# Design review: a minibinder against a putative bacterial 8-oxo-dGTP diphosphatase

The binder covered a largely hydrophobic surface on its target, a putative bacterial 8-oxo-dGTP diphosphatase. That surface combined several loops with one face of the C-terminal helix, and it included a few arginines and lysines available for salt bridges.

Target sequence: MYTQGAFVIVLNESQQILLVKRKDVPLWDLPGGRVDPGESAEEAAVREILEETGYNAALSAKIGVYQRPKFQDEQHLFFGSITGGQAMADGTETAGLKWVSPGRLPLFMVPNRKRQINDFKNGAQDVNVTVKDSGLLAAIDLLKRRLGK

Starting binder, 74 residues: HLSRKEKEEKGLKTFKKLVKEIFDGNETDQELKDFFEFLVKIADGKMDKKIVNSEYTEEEIEAIKKLIDELLNQ

A model of the two together, with the target as the first chain:
Amino acid sequence: MYTQGAFVIVLNESQQILLVKRKDVPLWDLPGGRVDPGESAEEAAVREILEETGYNAALSAKIGVYQRPKFQDEQHLFFGSITGGQAMADGTETAGLKWVSPGRLPLFMVPNRKRQINDFKNGAQDVNVTVKDSGLLAAIDLLKRRLGK
Amino acid sequence: HLSRKEKEEKGLKTFKKLVKEIFDGNETDQELKDFFEFLVKIADGKMDKKIVNSEYTEEEIEAIKKLIDELLNQ
Repeated sequence: MYTQGAFVIVLNESQQILLVKRKDVPLWDLPGGRVDPGESAEEAAVREILEETGYNAALSAKIGVYQRPKFQDEQHLFFGSITGGQAMADGTETAGLKWVSPGRLPLFMVPNRKRQINDFKNGAQDVNVTVKDSGLLAAIDLLKRRLGK
Repeated sequence: HLSRKEKEEKGLKTFKKLVKEIFDGNETDQELKDFFEFLVKIADGKMDKKIVNSEYTEEEIEAIKKLIDELLNQ
């Protein structure tokens, strides 16, 4: 079964990015989630932001699509801003909210979010790439090299 | 001879040291503990497979298992 996700980079006036903490795993994520049947990726993005954060958002641009064949899904990434609403610290799918500098991302994030945020920082447009893994193998290799010392 | 709980405590201490030494992050001790315990659950097969397989490849899961084995049996 093919799955679509929609996620949003939201900036505040201080150029910080809004992150949400997942409840199912101890990882930070971009606001977003699964695209429902009959829903566009844009509609899902705005709906998920409201559900997870309490904010209303408007999308300004689509950054691109990140294809994940090994996971039988694709992830749509947007850029947007808050138009209203009020933050809630605990939504249905989130355990917290925080604003972070793009240069100071949390270490423990959902796979590929750092890559997506870096693409945005670097001005990437019309991204359409295939993502093969989470990048976890490289991190594990570094840890194991020091463990053997 | 260490119990499983003692091995996990020692492994967590080592994990925290490695992460702080290798990565320039500001994660709290609680955040490091939570992530370590998450990796242990993956290694023990105690995480929902649907959740884990949606984020990590089989190769990555095997690498997690090997890392945890080394941390617990150091």

In the starting model, binder helices 1 and 4 lay against the target's L136–L147 helix. Binder helix 2 covered the target loops around V25 and F108, and helix 3 reached the target's R22, R68 and P111. All structures and binding outcomes here were computed, so experiments might tell a different story.

Each mutant was made from, and compared with, the best design so far, called the incumbent.

## 1. F15→D

The F15→D mutant was predicted to bind the target far worse than the starting design, which remained the incumbent. F15, in binder helix 1, had only grazed the target's L143, and aspartate held no lasting contact. Binder L18 also lost its packing against target R146, as did binder A63 against target I140. A charge here may have disturbed the hydrophobic packing that positioned the binder's helices.

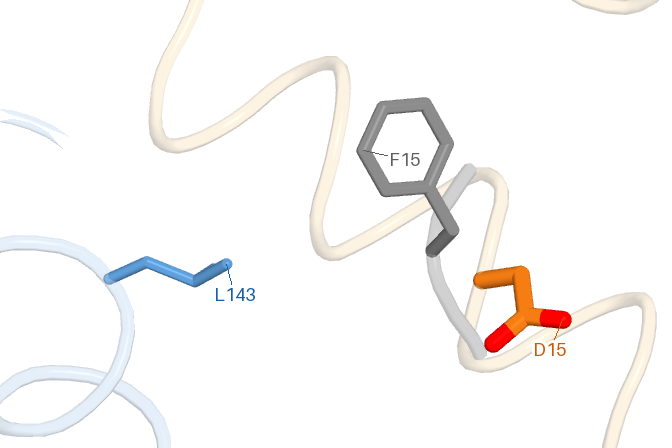
F15→D near target L143, with the old side chain in gray, the new one in orange and the target in blue. Here and below, any dashes link polar atoms that lie close in one sampled model; only those that persist from model to model count as bonds in the text.

## 2. I51→R

Predicted affinity with I51→R was greatly diminished versus the incumbent. I51, in binder helix 3, had brushed the target's R22, D24 and V25, while arginine kept only a faint contact with D24. The target's L136 also exchanged binder E60 for F35 as a packing partner. Although the new positive charge lay near an aspartate, no salt bridge formed.

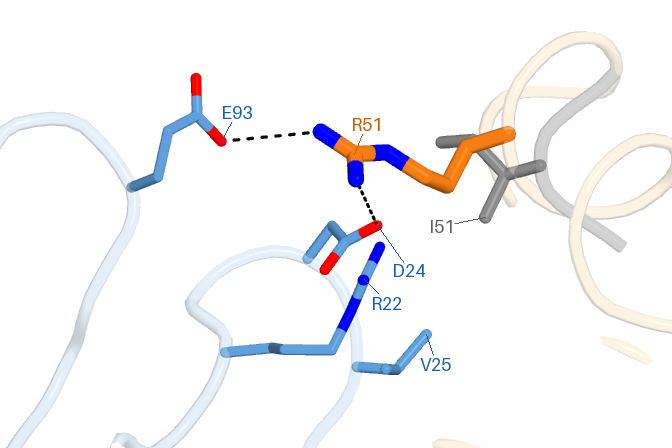
I51→R near target R22, D24, V25 and E93.

## 3. L32→V

Bearing L32→V, the binder was expected to bind much less strongly. L32, in binder helix 2, had rested against the target's F108, and the mutant could not be placed reliably on the target. Valine is still hydrophobic, but its shorter reach and poorer fit in helices may have undermined that contact.

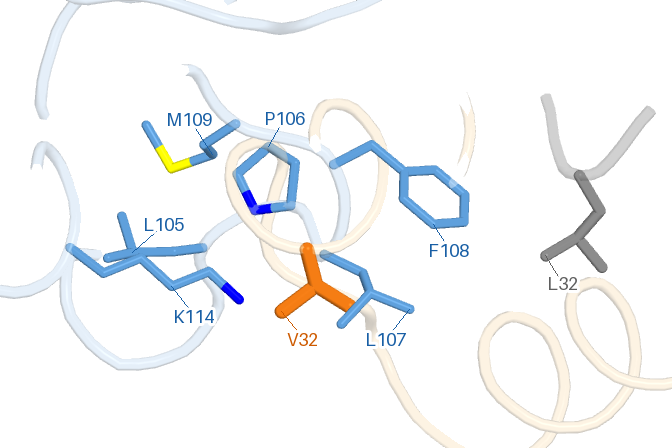
L32→V, overlaid on the incumbent's pose, near target L107, F108 and M109.

## 4. N26→E

N26→E made modelled binding far weaker. N26, in the loop after binder helix 1, had hydrogen-bonded to the target's R104. Glutamate might seem a natural partner for arginine, yet it found no stable contact and the binder shifted on the target. The loop may have depended on the shorter, neutral amide for its geometry.

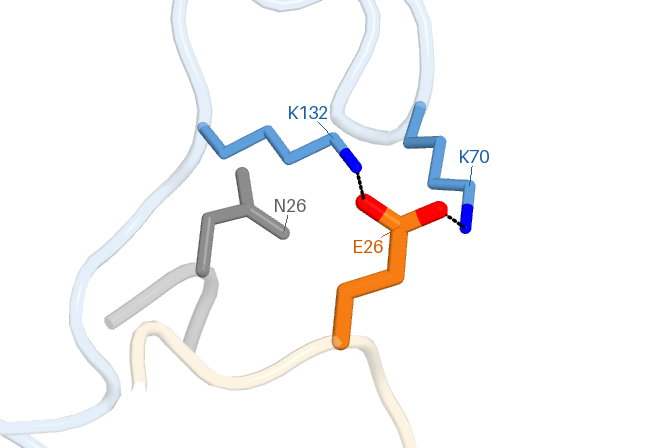
N26→E, with the incumbent overlaid on the mutant's pose, near target K70 and K132.

## 5. I51→M

The I51→M mutant's predicted engagement with the target faded sharply. Isoleucine's light contacts with target R22, D24 and V25 gave way to an uncertain binding arrangement. Because methionine is uncharged, added charge could not be the whole explanation at this position.

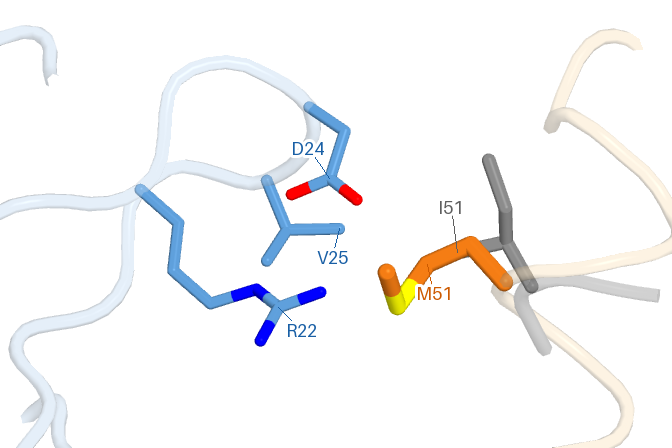
I51→M near target R22, D24 and V25.

## 6. I51→K

When I51→K was put into the binder, computed affinity fell steeply. No dependable model of the complex emerged to show how lysine met the target's R22–V25 loop. Arginine, methionine and lysine are all long and flexible, which suggested that isoleucine's compact, branched shape mattered more than its slight contacts implied.

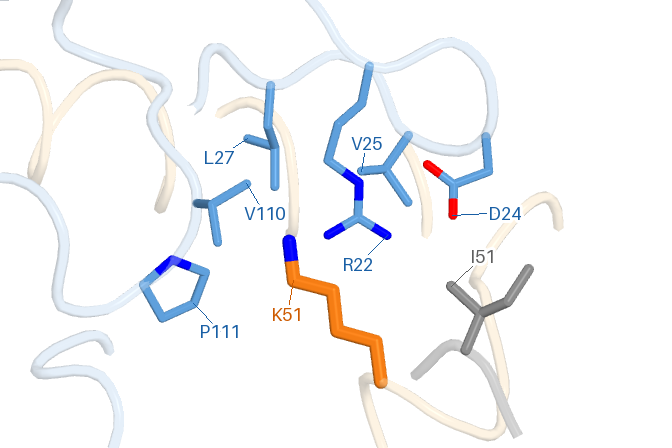
I51→K, overlaid on the incumbent's pose, near target R22, D24, V25 and L27.

## 7. I64→Y

The I64→Y mutant was predicted to bind far worse. I64, in binder helix 4, had packed against L136 at the start of the target's C-terminal helix. With tyrosine, the binder's position became uncertain. The larger ring and its hydroxyl probably fitted poorly in a space suited to an aliphatic side chain.

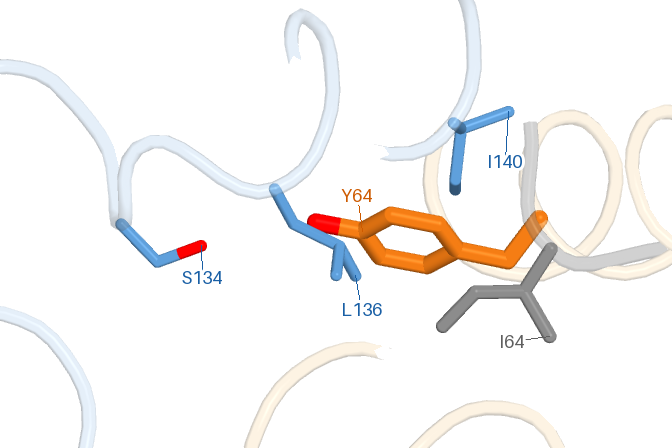
I64→Y, overlaid on the incumbent's pose, near target S134, L136 and I140.

## 8. F38→V

With F38→V, expected affinity dropped far below the incumbent's. F38, in binder helix 2, had covered the target's V25 and P26, whereas the mutant had no well-defined placement. An aromatic ring offers a broad face to proline and valine, and the small replacement probably could not span them.

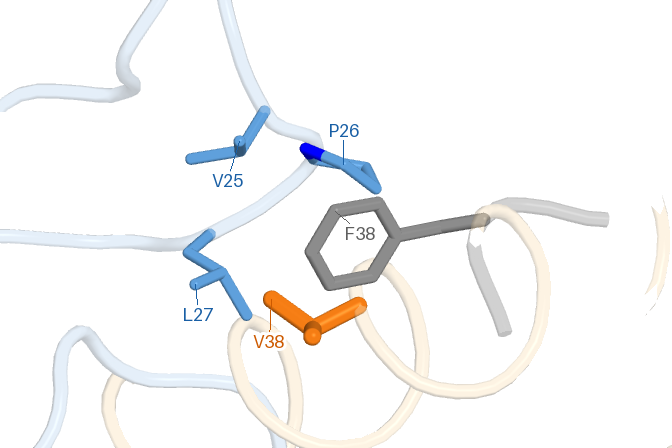
F38→V, overlaid on the incumbent's pose, near target V25, P26 and L27.

## 9. N53→D

Bearing N53→D, the binder was modelled as binding much less strongly. At this position in binder helix 3, both side chains only skimmed the target's F71. Elsewhere, the salt bridge from binder E21 to target R146 disappeared. The local contacts did not explain so large a decline.

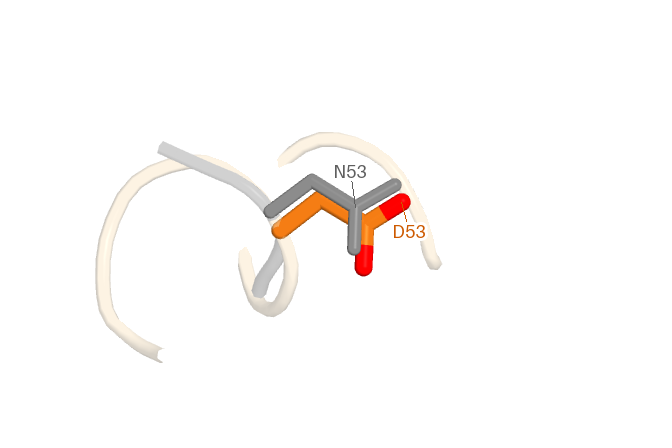
N53→D, with no target residue close enough to be drawn.

## 10. L32→S

L32→S made predicted binding far weaker. It removed the leucine that had leaned on target F108 and left the complex poorly defined. Since polar serine and nonpolar valine both fared badly, the position appeared to need leucine's size and shape as well as its hydrophobicity.

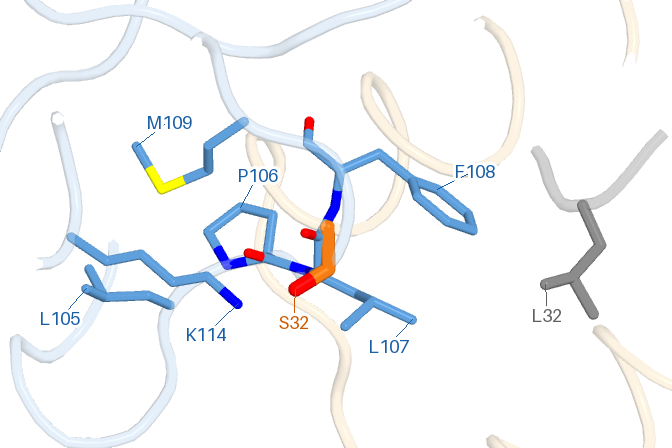
L32→S, overlaid on the incumbent's pose, near target L107, F108 and M109.

## 11. F23→H

The F23→H mutant's computed engagement with the target weakened greatly. From the loop after binder helix 1, F23 had bridged the target's loop residue L107 and its helix residues A139, L142 and L143. The histidine mutant yielded no trustworthy binding geometry. Its smaller, more polar ring was probably a poor match for these nonpolar neighbours.

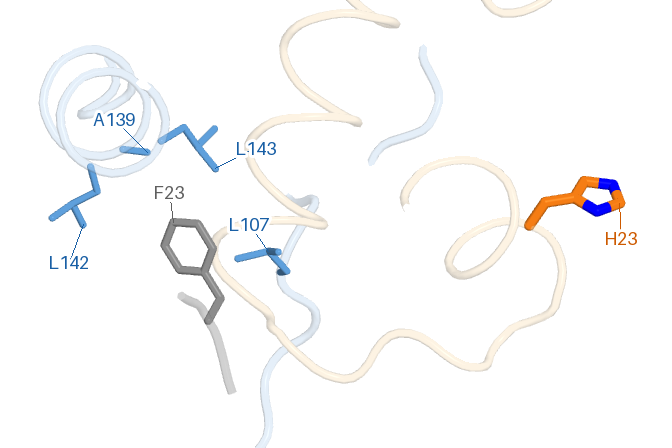
F23→H, overlaid on the incumbent's pose, near target L107, A139, L142 and L143.

## 12. A63→R

When A63→R was introduced, predicted affinity fell sharply. A63, in binder helix 4, had sat against the target's I140, and the mutant's placement was unreliable. Alanine lets helices approach closely, so a long, charged side chain may have crowded them apart.

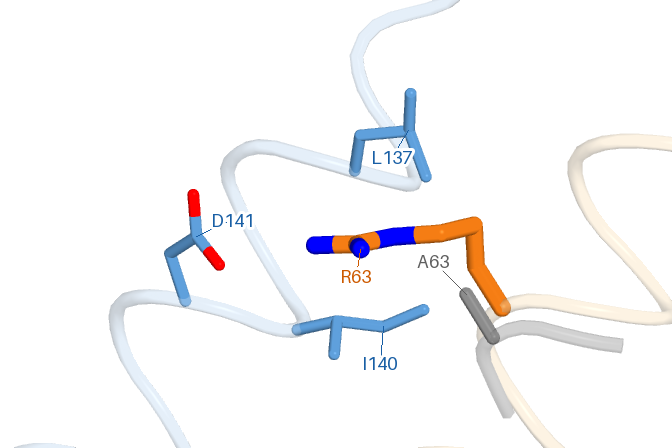
A63→R near target L137, I140 and D141.

## 13. F35→T

The F35→T mutant was expected to bind far worse, leaving the starting design as the incumbent. F35, in binder helix 2, had joined two target loops by contacting both L27 and F108. With threonine, the model could not settle on a convincing complex. A small, polar side chain presumably could not fill the space between those loops.

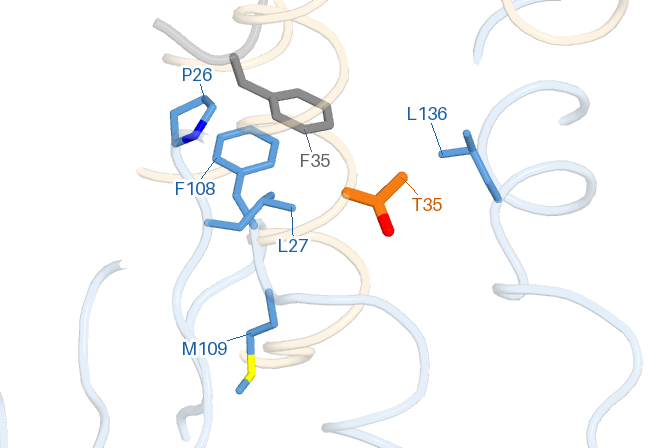
F35→T, overlaid on the incumbent's pose, near target P26, L27, F108 and L136.

## 14. E60→N

Predicted affinity with E60→N improved greatly, and this mutant became the incumbent. E60, in binder helix 4, had hydrogen-bonded to the backbone and side chain of target S134 and packed against target L136 and L137. Asparagine kept only the L136 contact, while binder E55 gained packing against target V110.

The contacts alone did not explain the gain. One possibility was that holding a charge beside two leucines had cost more in lost hydration than the hydrogen bonds repaid.

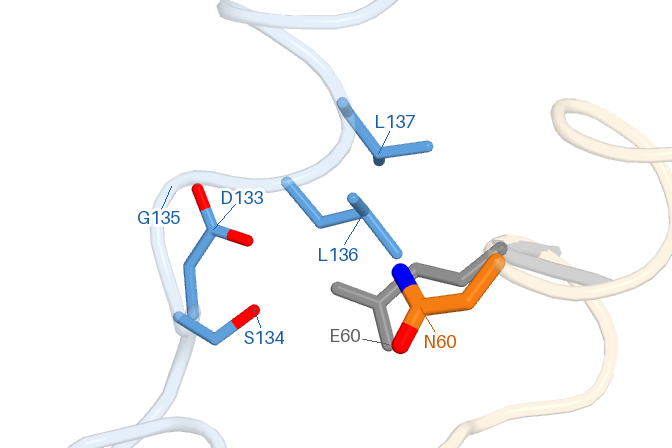
E60→N near target D133, S134, L136 and L137.

## 15. E55→L

Bearing E55→L in addition to E60→N, the binder was predicted to bind more strongly, and both changes were carried forward. E55, in binder helix 3, had formed salt bridges with target R22 and R68 and touched target V110 and P111. Leucine gave up the bridges, kept the packing and extended it to target V25 and L27. Covering this nonpolar patch was apparently worth more than pairing with the nearby arginines.

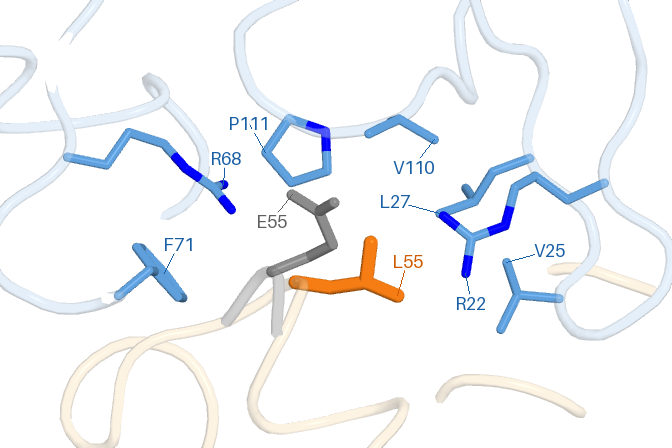
E55→L near target R22, V25, L27, R68, V110 and P111.

## 16. F15→M

F15→M made little difference to modelled binding, so the double mutant stayed the incumbent. Phenylalanine's glancing contact with target L143 disappeared, and methionine made no consistent contact in its place. Aspartate had lost the same contact at a far higher cost, suggesting that this position needed hydrophobic character, perhaps to support the binder's own fold.

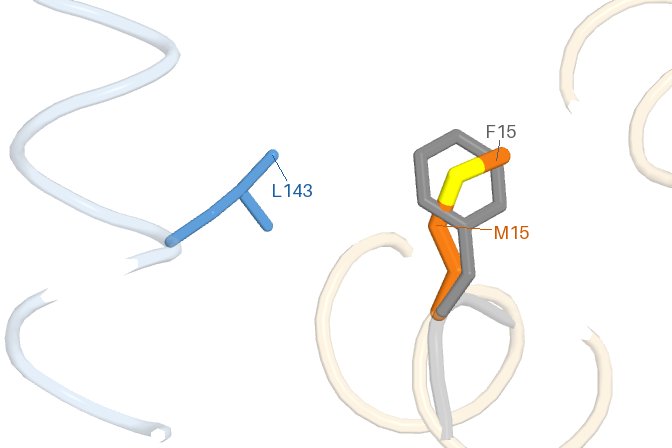
F15→M near target L143.

## 17. E27→M

The E27→M mutant's predicted engagement remained roughly steady, and the change was not kept. E27, in the loop before binder helix 2, had hydrogen-bonded to the backbone of target L107 and packed against both L107 and F108. Methionine retained only the L107 packing. Meanwhile, binder N26 gained hydrogen bonds to the target backbone at R104 and L107, plus packing against target P106, which may have offset the losses.

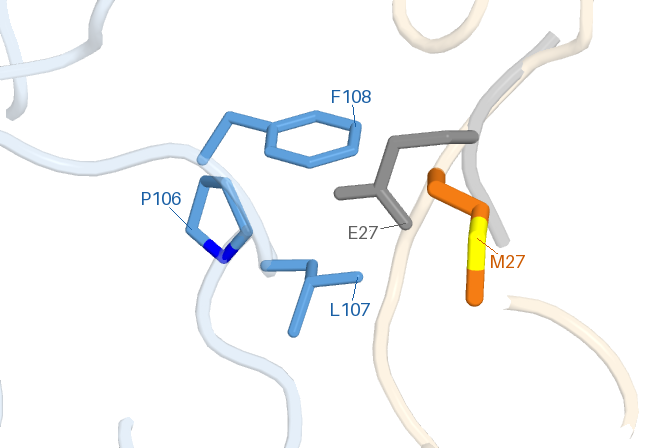
E27→M near target P106, L107 and F108.

## 18. E27→F

When E27→F was put into the binder, computed affinity held about level, and the incumbent stood. Phenylalanine lost the hydrogen bond but still lay against target L107 and F108. Binder N26 gained a backbone hydrogen bond with target L107, and binder E31 gained a hydrogen bond to target W28 and packing against target F108. Binder F23, however, lost its packing against target L142. As with methionine, neighbouring residues seemed able to compensate.

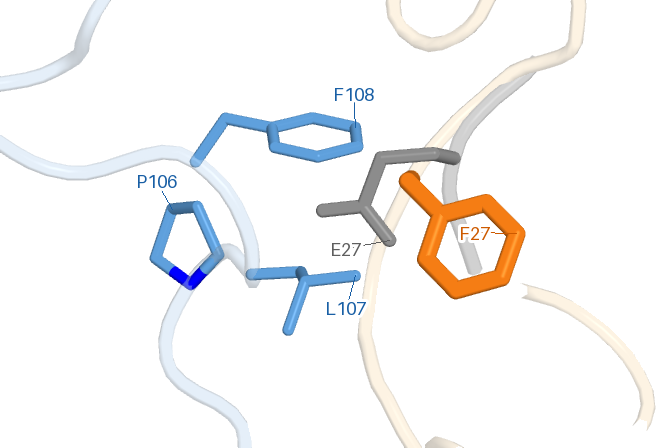
E27→F near target P106, L107 and F108.

## The best design and what the target wanted

The best design carried E55→L and E60→N. It was predicted to bind far better than the start, with a confidently modelled interface.

Final sequence: HLSRKEKEEKGLKTFKKLVKEIFDGNETDQELKDFFEFLVKIADGKMDKKIVNSLYTEENIEAIKKLIDELLNQ

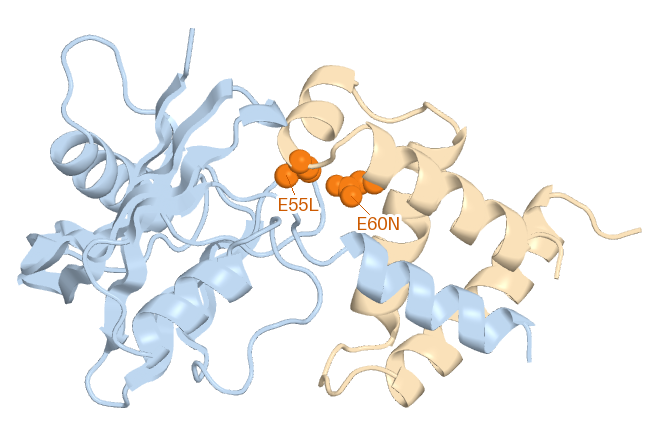
The whole final complex, with the target in pale blue, the binder in pale orange and the side chains from E55→L and E60→N as orange spheres.

The predictions favored broad hydrophobic coverage of this target. Binder F23 linked target L107 to the C-terminal helix, while binder L32, F35 and F38 covered the target's F108 and V25–L27 loop. Smaller or more polar replacements at these positions were strongly disfavored. Against target I140 and L136, the models preferred binder A63 and I64 to bulkier, more polar alternatives.

The predictions also favored uncharged side chains at binder positions 55 and 60, even at the expense of salt bridges or hydrogen bonds: leucine for the target's V25, L27, V110 and P111 patch, and asparagine beside target L136. Binder position 27 tolerated methionine or phenylalanine, and position 15 tolerated methionine.

A light contact did not make a position free to change. The models argued against acidic replacements for binder F15, N26 and N53, and against long, flexible side chains in place of binder I51.